Biochemist: The surface this minibinder covers is a patch of helices and loops on a NADAR family protein from Erythrobacter sp., with aromatic side chains set among charged ones.

The target sequence is: MIQFPASPEITEVDLPKAHNFATFHPFIKGVFSQWHPTPFEVEERQYSCAEQYMMLAKAALFEDFEMARKIAASDDPAVQKRLGASVSNFDGEVWHRWRVHIVYTANRAKFAQNRGAMRQLKNTTPAMLVEANPRDWNWGNGLHIDDPANQKPKEWKGTNLLGRVLTLIREQGAIQT

The 76-residue binder starts as: MRREAREAAARMPPSDRRVFIAKYRQQLGDSEDVPIKRVMEFVASQSESDSFSQKTQELLAELARELARKHGLKLP

Structure prediction before any mutation:
């Protein structure tokens, strides 16, 4: 059972901002993706990828325990996303308040527990990571991976929440050797 | 805010409506002069977003398809 603190520990305002970076590292696949098979543990429970944690947390937040059971039983991120979209009693304002904290918690554990992934993350220094996904204007920047505008934050269509979460985790790890 | 987006928002659960309007304003601004292609691309992006209930995702997917058809645009 995923436990939530009284309030989110990290929100969007705490994330790195593009204007503080000179270079950008776009990605769409690999270890930075929420869908990449990367096992990790949070509070003695195993997850197959960051998407599974995210969707399970969504189900827990809205107390949809049947959906939580189905999400936990699947290793396929497409299935996990579809099940998460069907979570009952969904409240978008509550989800919006918590989603950055949730994704941060998952990715902090994922990268702390997977040495190869952490090495790849550290190797992106000093760039800001950018999820170059034309279909996602929230977690990504809304651009295709080959778009030269990935290097021009003023031209981004999305807020790049995932790239910014990953960048924060990298910077926190640099402090904590 | 473009009329088509306003009409879709009116059909959303209240919480989704407030989130959608806030995101629309953040990404596209307040003007009714936003190019319809930008509106269609935004709506398509939100229809697959984890930000919204299944009902709202379906409304937004429908709106994206309608805008593409009506204006001769390709869905992203």
């Amino acid at each position: 059972m995923i436990q939530f603190p009284a309030s989110p520990e990290i929100t969007e305002v705490d994330l790195p901002k593009a204007h503080n970076f000179a270079t950008f590292h776009p990605f769409i696949k690999g270890v930075f993706s929420q869908w990449h098979p990367t096992p990790f543990e949070v509070e003695e429970r195993q997850y197959s990828c960051a998407e599974q944690y995210m969707m399970l947390a969504k189900a827990a937040l809205f107390e949809d325990f049947e959906m939580a059971r189905k999400i936990a039983a699947s290793d396929d991120p497409a299935v996990q996303k579809r099940l998460g979209a069907s979570v009952s009693n969904f409240d978008g304002e509550v989800w919006h308040r918590w989603r950055v904290h949730i994704v941060y918690t998952a990715n902090r554990a994922k990268f702390a527990q997977n040495r190869g992934a952490m090495r790849q993350l550290k190797n992106t220094t000093p760039a800001m990571l950018v999820e170059a996904n034309p279909r996602d204007w929230n977690w990504g920047n809304g651009l295709h991976i080959d778009d030269p505008a990935n290097q021009k934050p003023k031209e981004w269509k999305g807020t790049n929440l995932l790239g910014r979460v990953l960048t924060l985790i990298r910077e926190q790890g640099a402090i904590q050797t | 805010m473009r009329r088509e987006a306003r009409e879709a928002a009116a059909r959303m659960p209240p919480s989704d409506r407030r989130v959608f309007i806030a995101k629309y304003r953040q990404q596209l601004g307040d003007s009714e002069d936003v190019p319809i292609k930008r509106v269609m691309e935004f709506v398509a992006s939100q229809s697959e977003s984890d930000s919204f209930s299944q009902k709202t995702q379906e409304l937004l997917a429908e709106l994206a398809r309608e805008l593409a058809r009506k204006h001769g645009l390709k869905l992203p």

Structural biologist: All structures and binding effects here are computed, not measured, and may be mistaken. Each mutant is compared with the current lead, initially that starting design.

Biochemist: Judge the S53L mutant: does binding to the target drop?

Structural biologist: Yes, predicted binding drops sharply. The binder's loop residue S53 rests against target F90, but with leucine there is no reliable bound arrangement. The loop may not accept a larger, hydrophobic side chain. Serine stays.

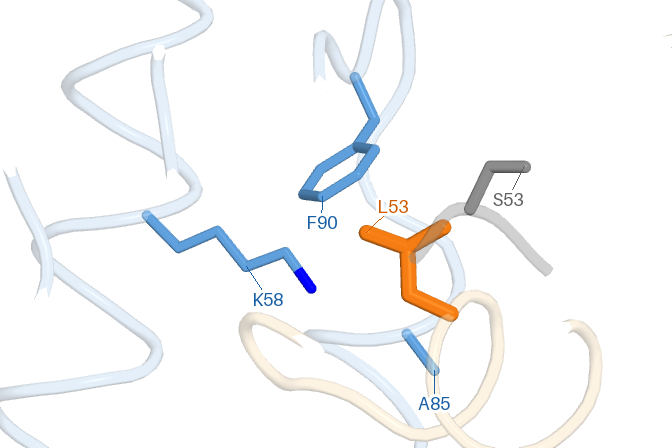
S53L overlaid on the earlier pose near target K58, A85 and F90, with the old side chain gray, the new one orange and target residues blue. Here and below, any dashes link polar atoms that lie close in one sampled model; only those that persist from model to model count as bonds in the text.

Biochemist: If the F42K mutant were made, would it lose grip?

Structural biologist: Yes, its grip is expected to loosen. Both side chains reach target W137 from binder helix 3, but lysine probably matches the flat indole less well than an aromatic ring does. Binder S15 also loses its hydrogen bond to the backbone of target E93.

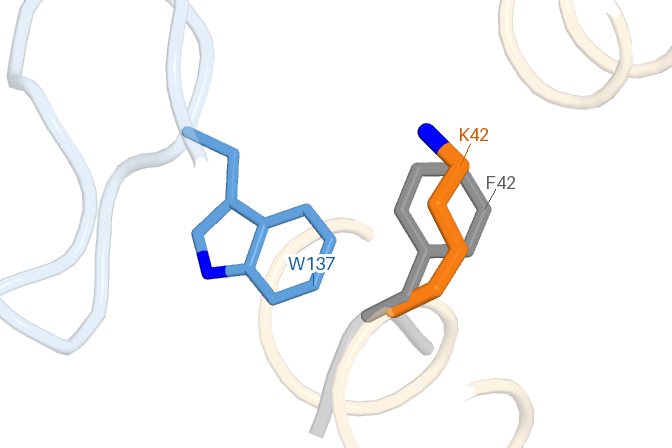
F42K beside target W137.

Biochemist: Would you expect Q27H to destabilise the complex?

Structural biologist: No, the prediction is a more stable complex. Glutamine in binder helix 2 lies against target W137. Histidine keeps that contact, adds target G158 and hydrogen-bonds to the backbone of target K157. A ring that can both pack and hydrogen-bond seems to suit these loops. This becomes the current lead.

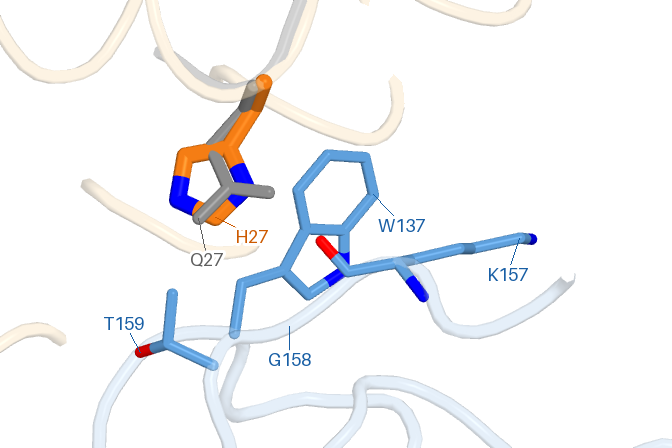
Q27H with target W137, K157, G158 and T159.

Biochemist: Does Q26K improve recognition of the target?

Structural biologist: No, predicted recognition is essentially unaffected. This helix 2 glutamine only grazes target E12 and T159. Lysine forms a salt bridge with E12, but binder H27 loses contact with target G158, perhaps offsetting the gain. Glutamine stays.

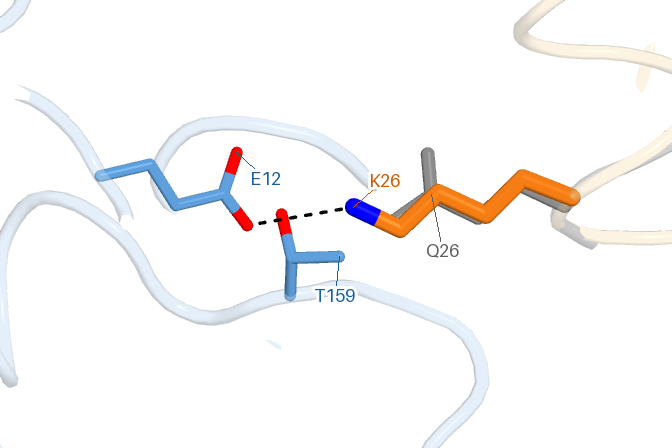
Q26K near target E12 and T159.

Biochemist: Which direction does affinity move with S53N?

Structural biologist: Computed affinity stays about level, so serine remains. Asparagine still meets target F90. Binder Q54 gains hydrogen bonds with target A85 and S86, while binder S15 loses its bond to target E93. Since asparagine is close to leucine in size, polarity may matter more here than bulk.

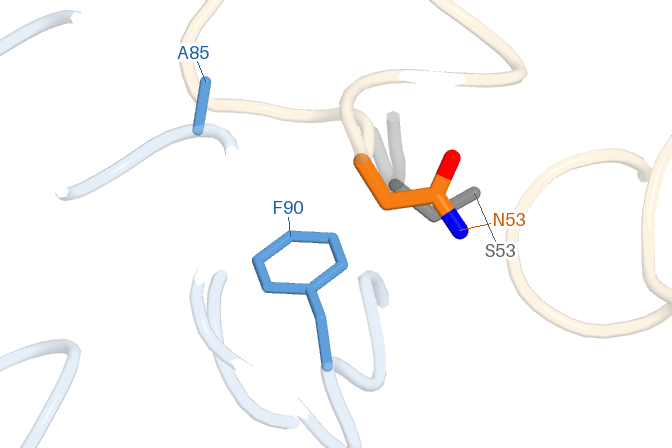
S53N near target A85 and F90.

Biochemist: Does S51D enhance binding?

Structural biologist: Yes, it enhances predicted binding. The binder's loop serine hydrogen-bonds to target R99. Aspartate makes a salt bridge there, hydrogen-bonds to target W95 and nestles against both. Pairing with arginine's positive charge plausibly drives the gain.

Elsewhere, binder R38 meets target W137 and the backbone of binder E48 bonds to target K81, although binder D50 loses a hydrogen bond to target W139 and sits near the like-charged target E51. The current lead now carries Q27H and S51D.

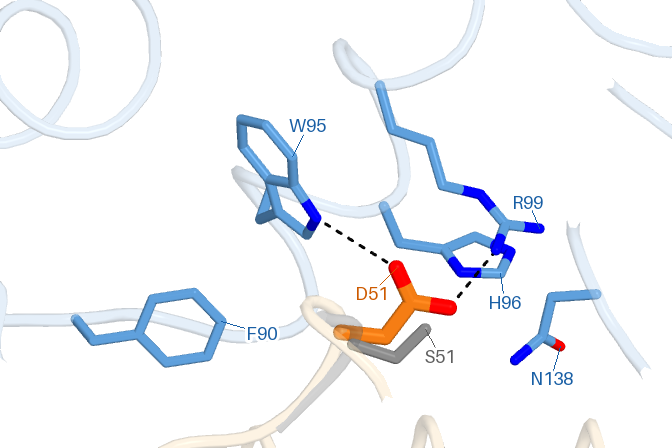
S51D with target W95, H96 and R99.

Biochemist: Judge E41W: does binding drop?

Structural biologist: Yes, the predicted drop is large. Glutamate in binder helix 3 lies against target W137 and forms a salt bridge with target K157. Tryptophan only brushes them, and binder R38 loses its W137 contact too. A big ring apparently cannot replace that charge pair and fit.

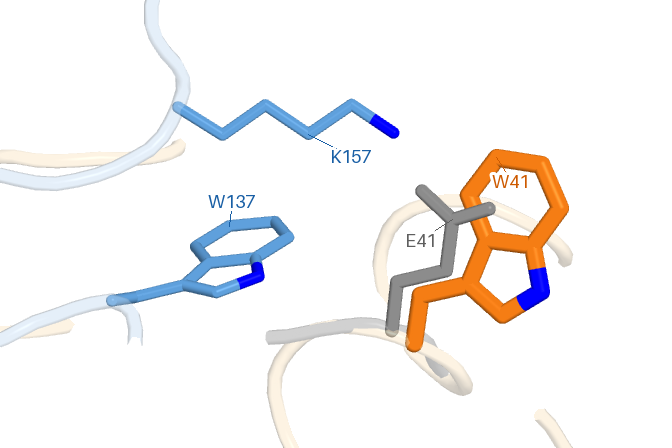
E41W beside target W137 and K157.

Biochemist: Would a D50M mutant lose grip on the target?

Structural biologist: Yes, its modelled grip loosens. In the current lead, this loop aspartate touches target M54 and pairs with target K81, despite the nearby negative charge of target E51. Methionine instead leans on target M55 and K81, keeping the hydrogen bonds from its backbone to target K58 and W95. Losing the salt bridge, along with binder E48's bond to K81, probably outweighs any relief from repulsion.

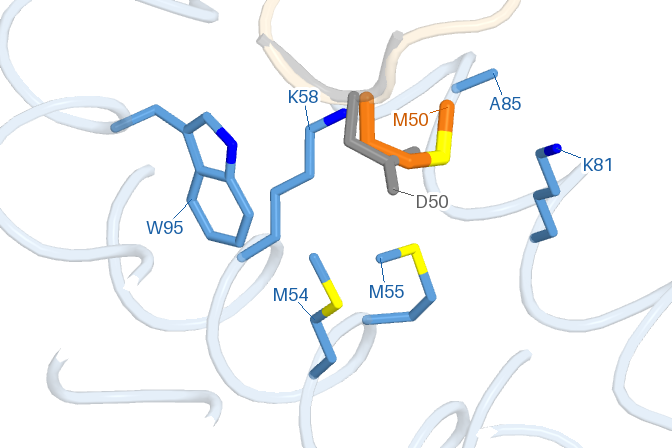
D50M among target M54, M55, K58, K81 and W95.

Biochemist: Would you expect S53M to destabilise the complex?

Structural biologist: Yes, severely, according to the prediction. Serine now only skims target F90, yet the methionine mutant cannot be placed on the target with confidence. So faint a contact doesn't explain the loss, though the parallel with leucine suggests that hydrophobic residues disturb this binder loop.

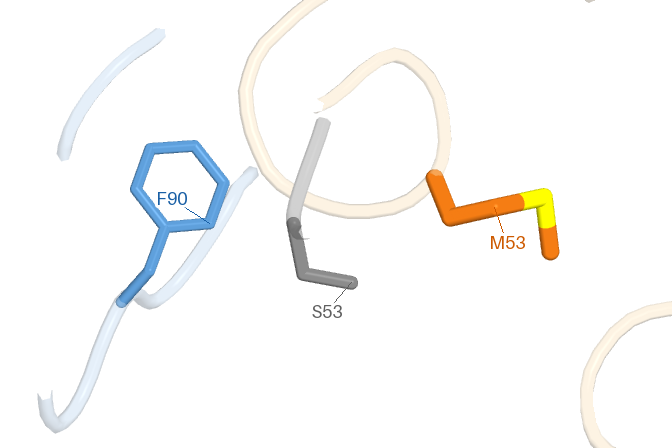
S53M overlaid on the earlier pose near target F90.

Biochemist: Does Q54E confer improved recognition?

Structural biologist: No, computed recognition is about the same. Either residue in binder helix 4 hardly reaches target A85 and S86, and neither of those offers glutamate a charged partner. The substitution is not kept.

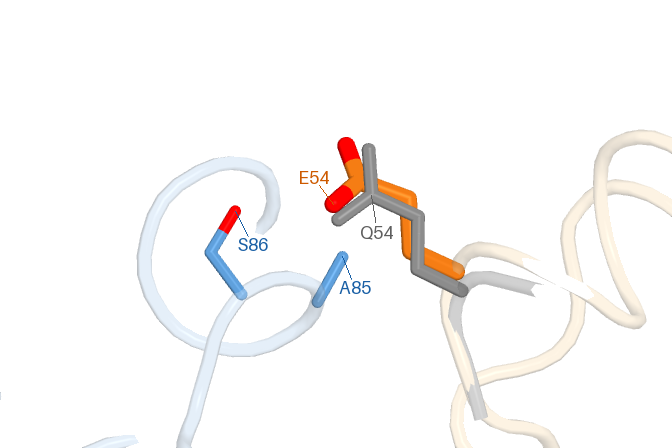
Q54E near target A85 and S86.

Biochemist: Which way does affinity move with K23L?

Structural biologist: Upward, in the prediction. Lysine in binder helix 2 hydrogen-bonds to target N138 but sits near the positive target R99. Leucine removes that like-charge pairing and settles against target H96. Binder H27 now bonds to N138 and also touches target T159. Less repulsion and better packing may both contribute. K23L joins the current lead.

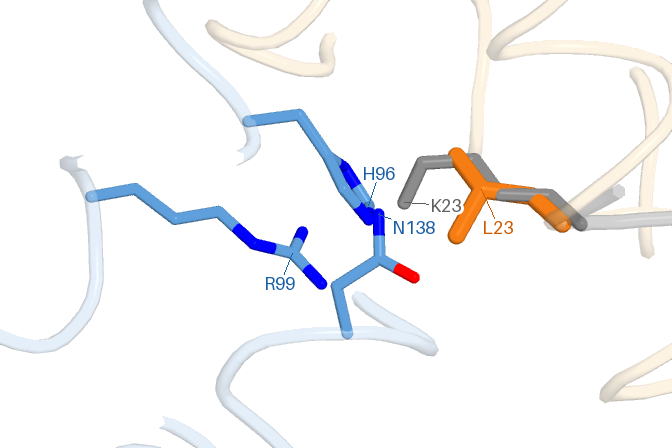
K23L with target H96, R99 and N138.

Biochemist: Does the L28K mutant enhance binding?

Structural biologist: No, it reduces predicted binding. Leucine in binder helix 2 presses against target W137, whereas lysine finds no lasting target contact. The indole probably loses some hydrophobic cover.

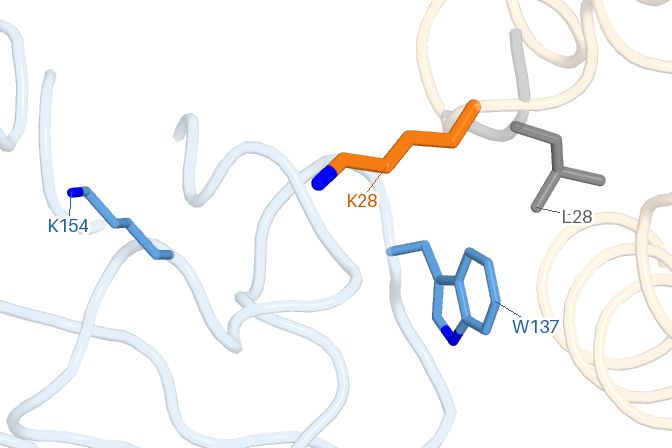
L28K near target W137 and K154.

Biochemist: Judge Q54E with K23L now present: does binding drop?

Structural biologist: No, it is predicted to hold steady. Both side chains again sit at the fringe of target A85 and S86, so the current lead keeps glutamine.

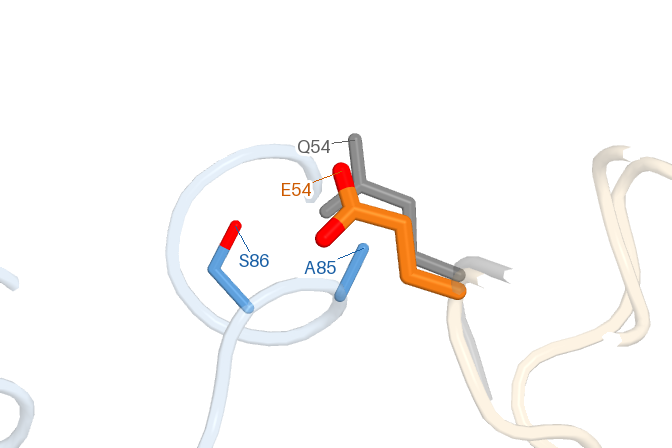
Q54E beside target A85 and S86.

Biochemist: If R3P were made, would the binder lose grip?

Structural biologist: No, its expected grip is much the same. Neither residue in binder helix 1 has a persistent target contact. Binder H27 and S45 gain hydrogen bonds to the backbone of target W137, while H27 lets go of target K157 and G158. Proline can disrupt helices, but may be tolerated this near the chain's start. Arginine stays.

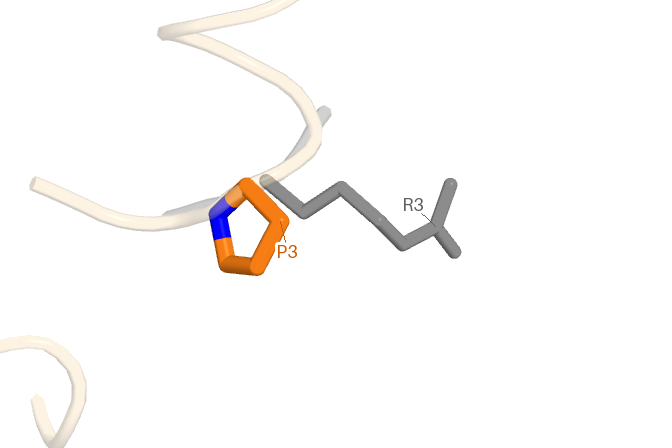
R3P, with no target residue close enough to be drawn.

Biochemist: Would you expect S49Y to destabilise the complex?

Structural biologist: Yes, the modelled complex is far less stable. The binder's loop serine makes only glancing contact with target N138. Tyrosine hydrogen-bonds to target N133 and lies against target R135 and D136. Those added contacts don't explain the loss; perhaps fitting the ring strains the loop.

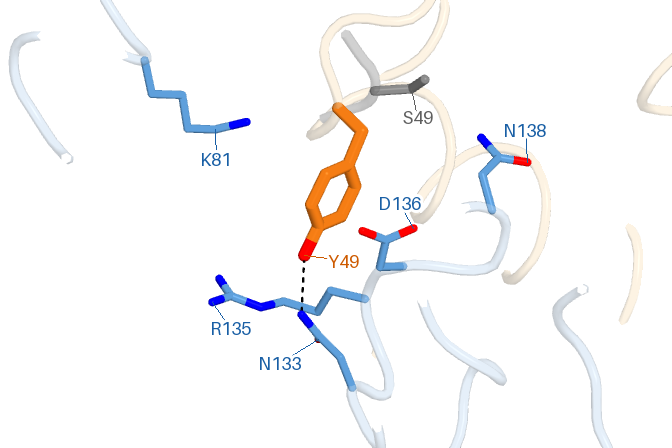
S49Y with target N133, R135, D136 and N138.

Biochemist: Which design comes out best overall?

Structural biologist: The one carrying K23L, Q27H and S51D, which has a confidently modelled interface and is predicted to bind far better than the start.

Its sequence is: MRREAREAAARMPPSDRRVFIALYRQHLGDSEDVPIKRVMEFVASQSESDDFSQKTQELLAELARELARKHGLKLP

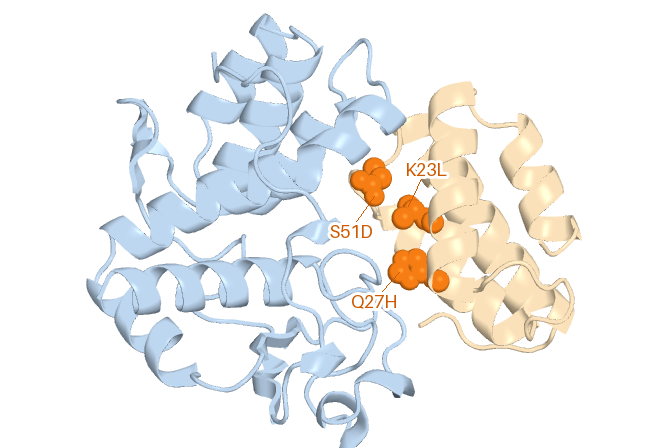
The final complex, with the target pale blue, the binder pale orange and the substituted side chains as orange spheres.

Biochemist: What does this target want from a binder?

Structural biologist: The predictions favor surrounding target W137 with the binder's hydrophobic L28, aromatic F42 and hydrogen-bonding H27 ring. They favor acidic side chains at binder positions 41, 50 and 51, facing target K157, K81 and R99 respectively, and leucine at 23 against target H96. Binder S15, R18 and V19 also engage the target stretch from D91 to E93, though no substitution tests them.

They favor keeping binder position 49 small and 53 compact and polar, while the substitutions at 3, 26 and 54 make little difference. They argue against lysine at 23, 28 or 42, against trading the salt bridges at 41 and 50 for hydrophobic bulk, and against assuming that more contacts mean a better binder.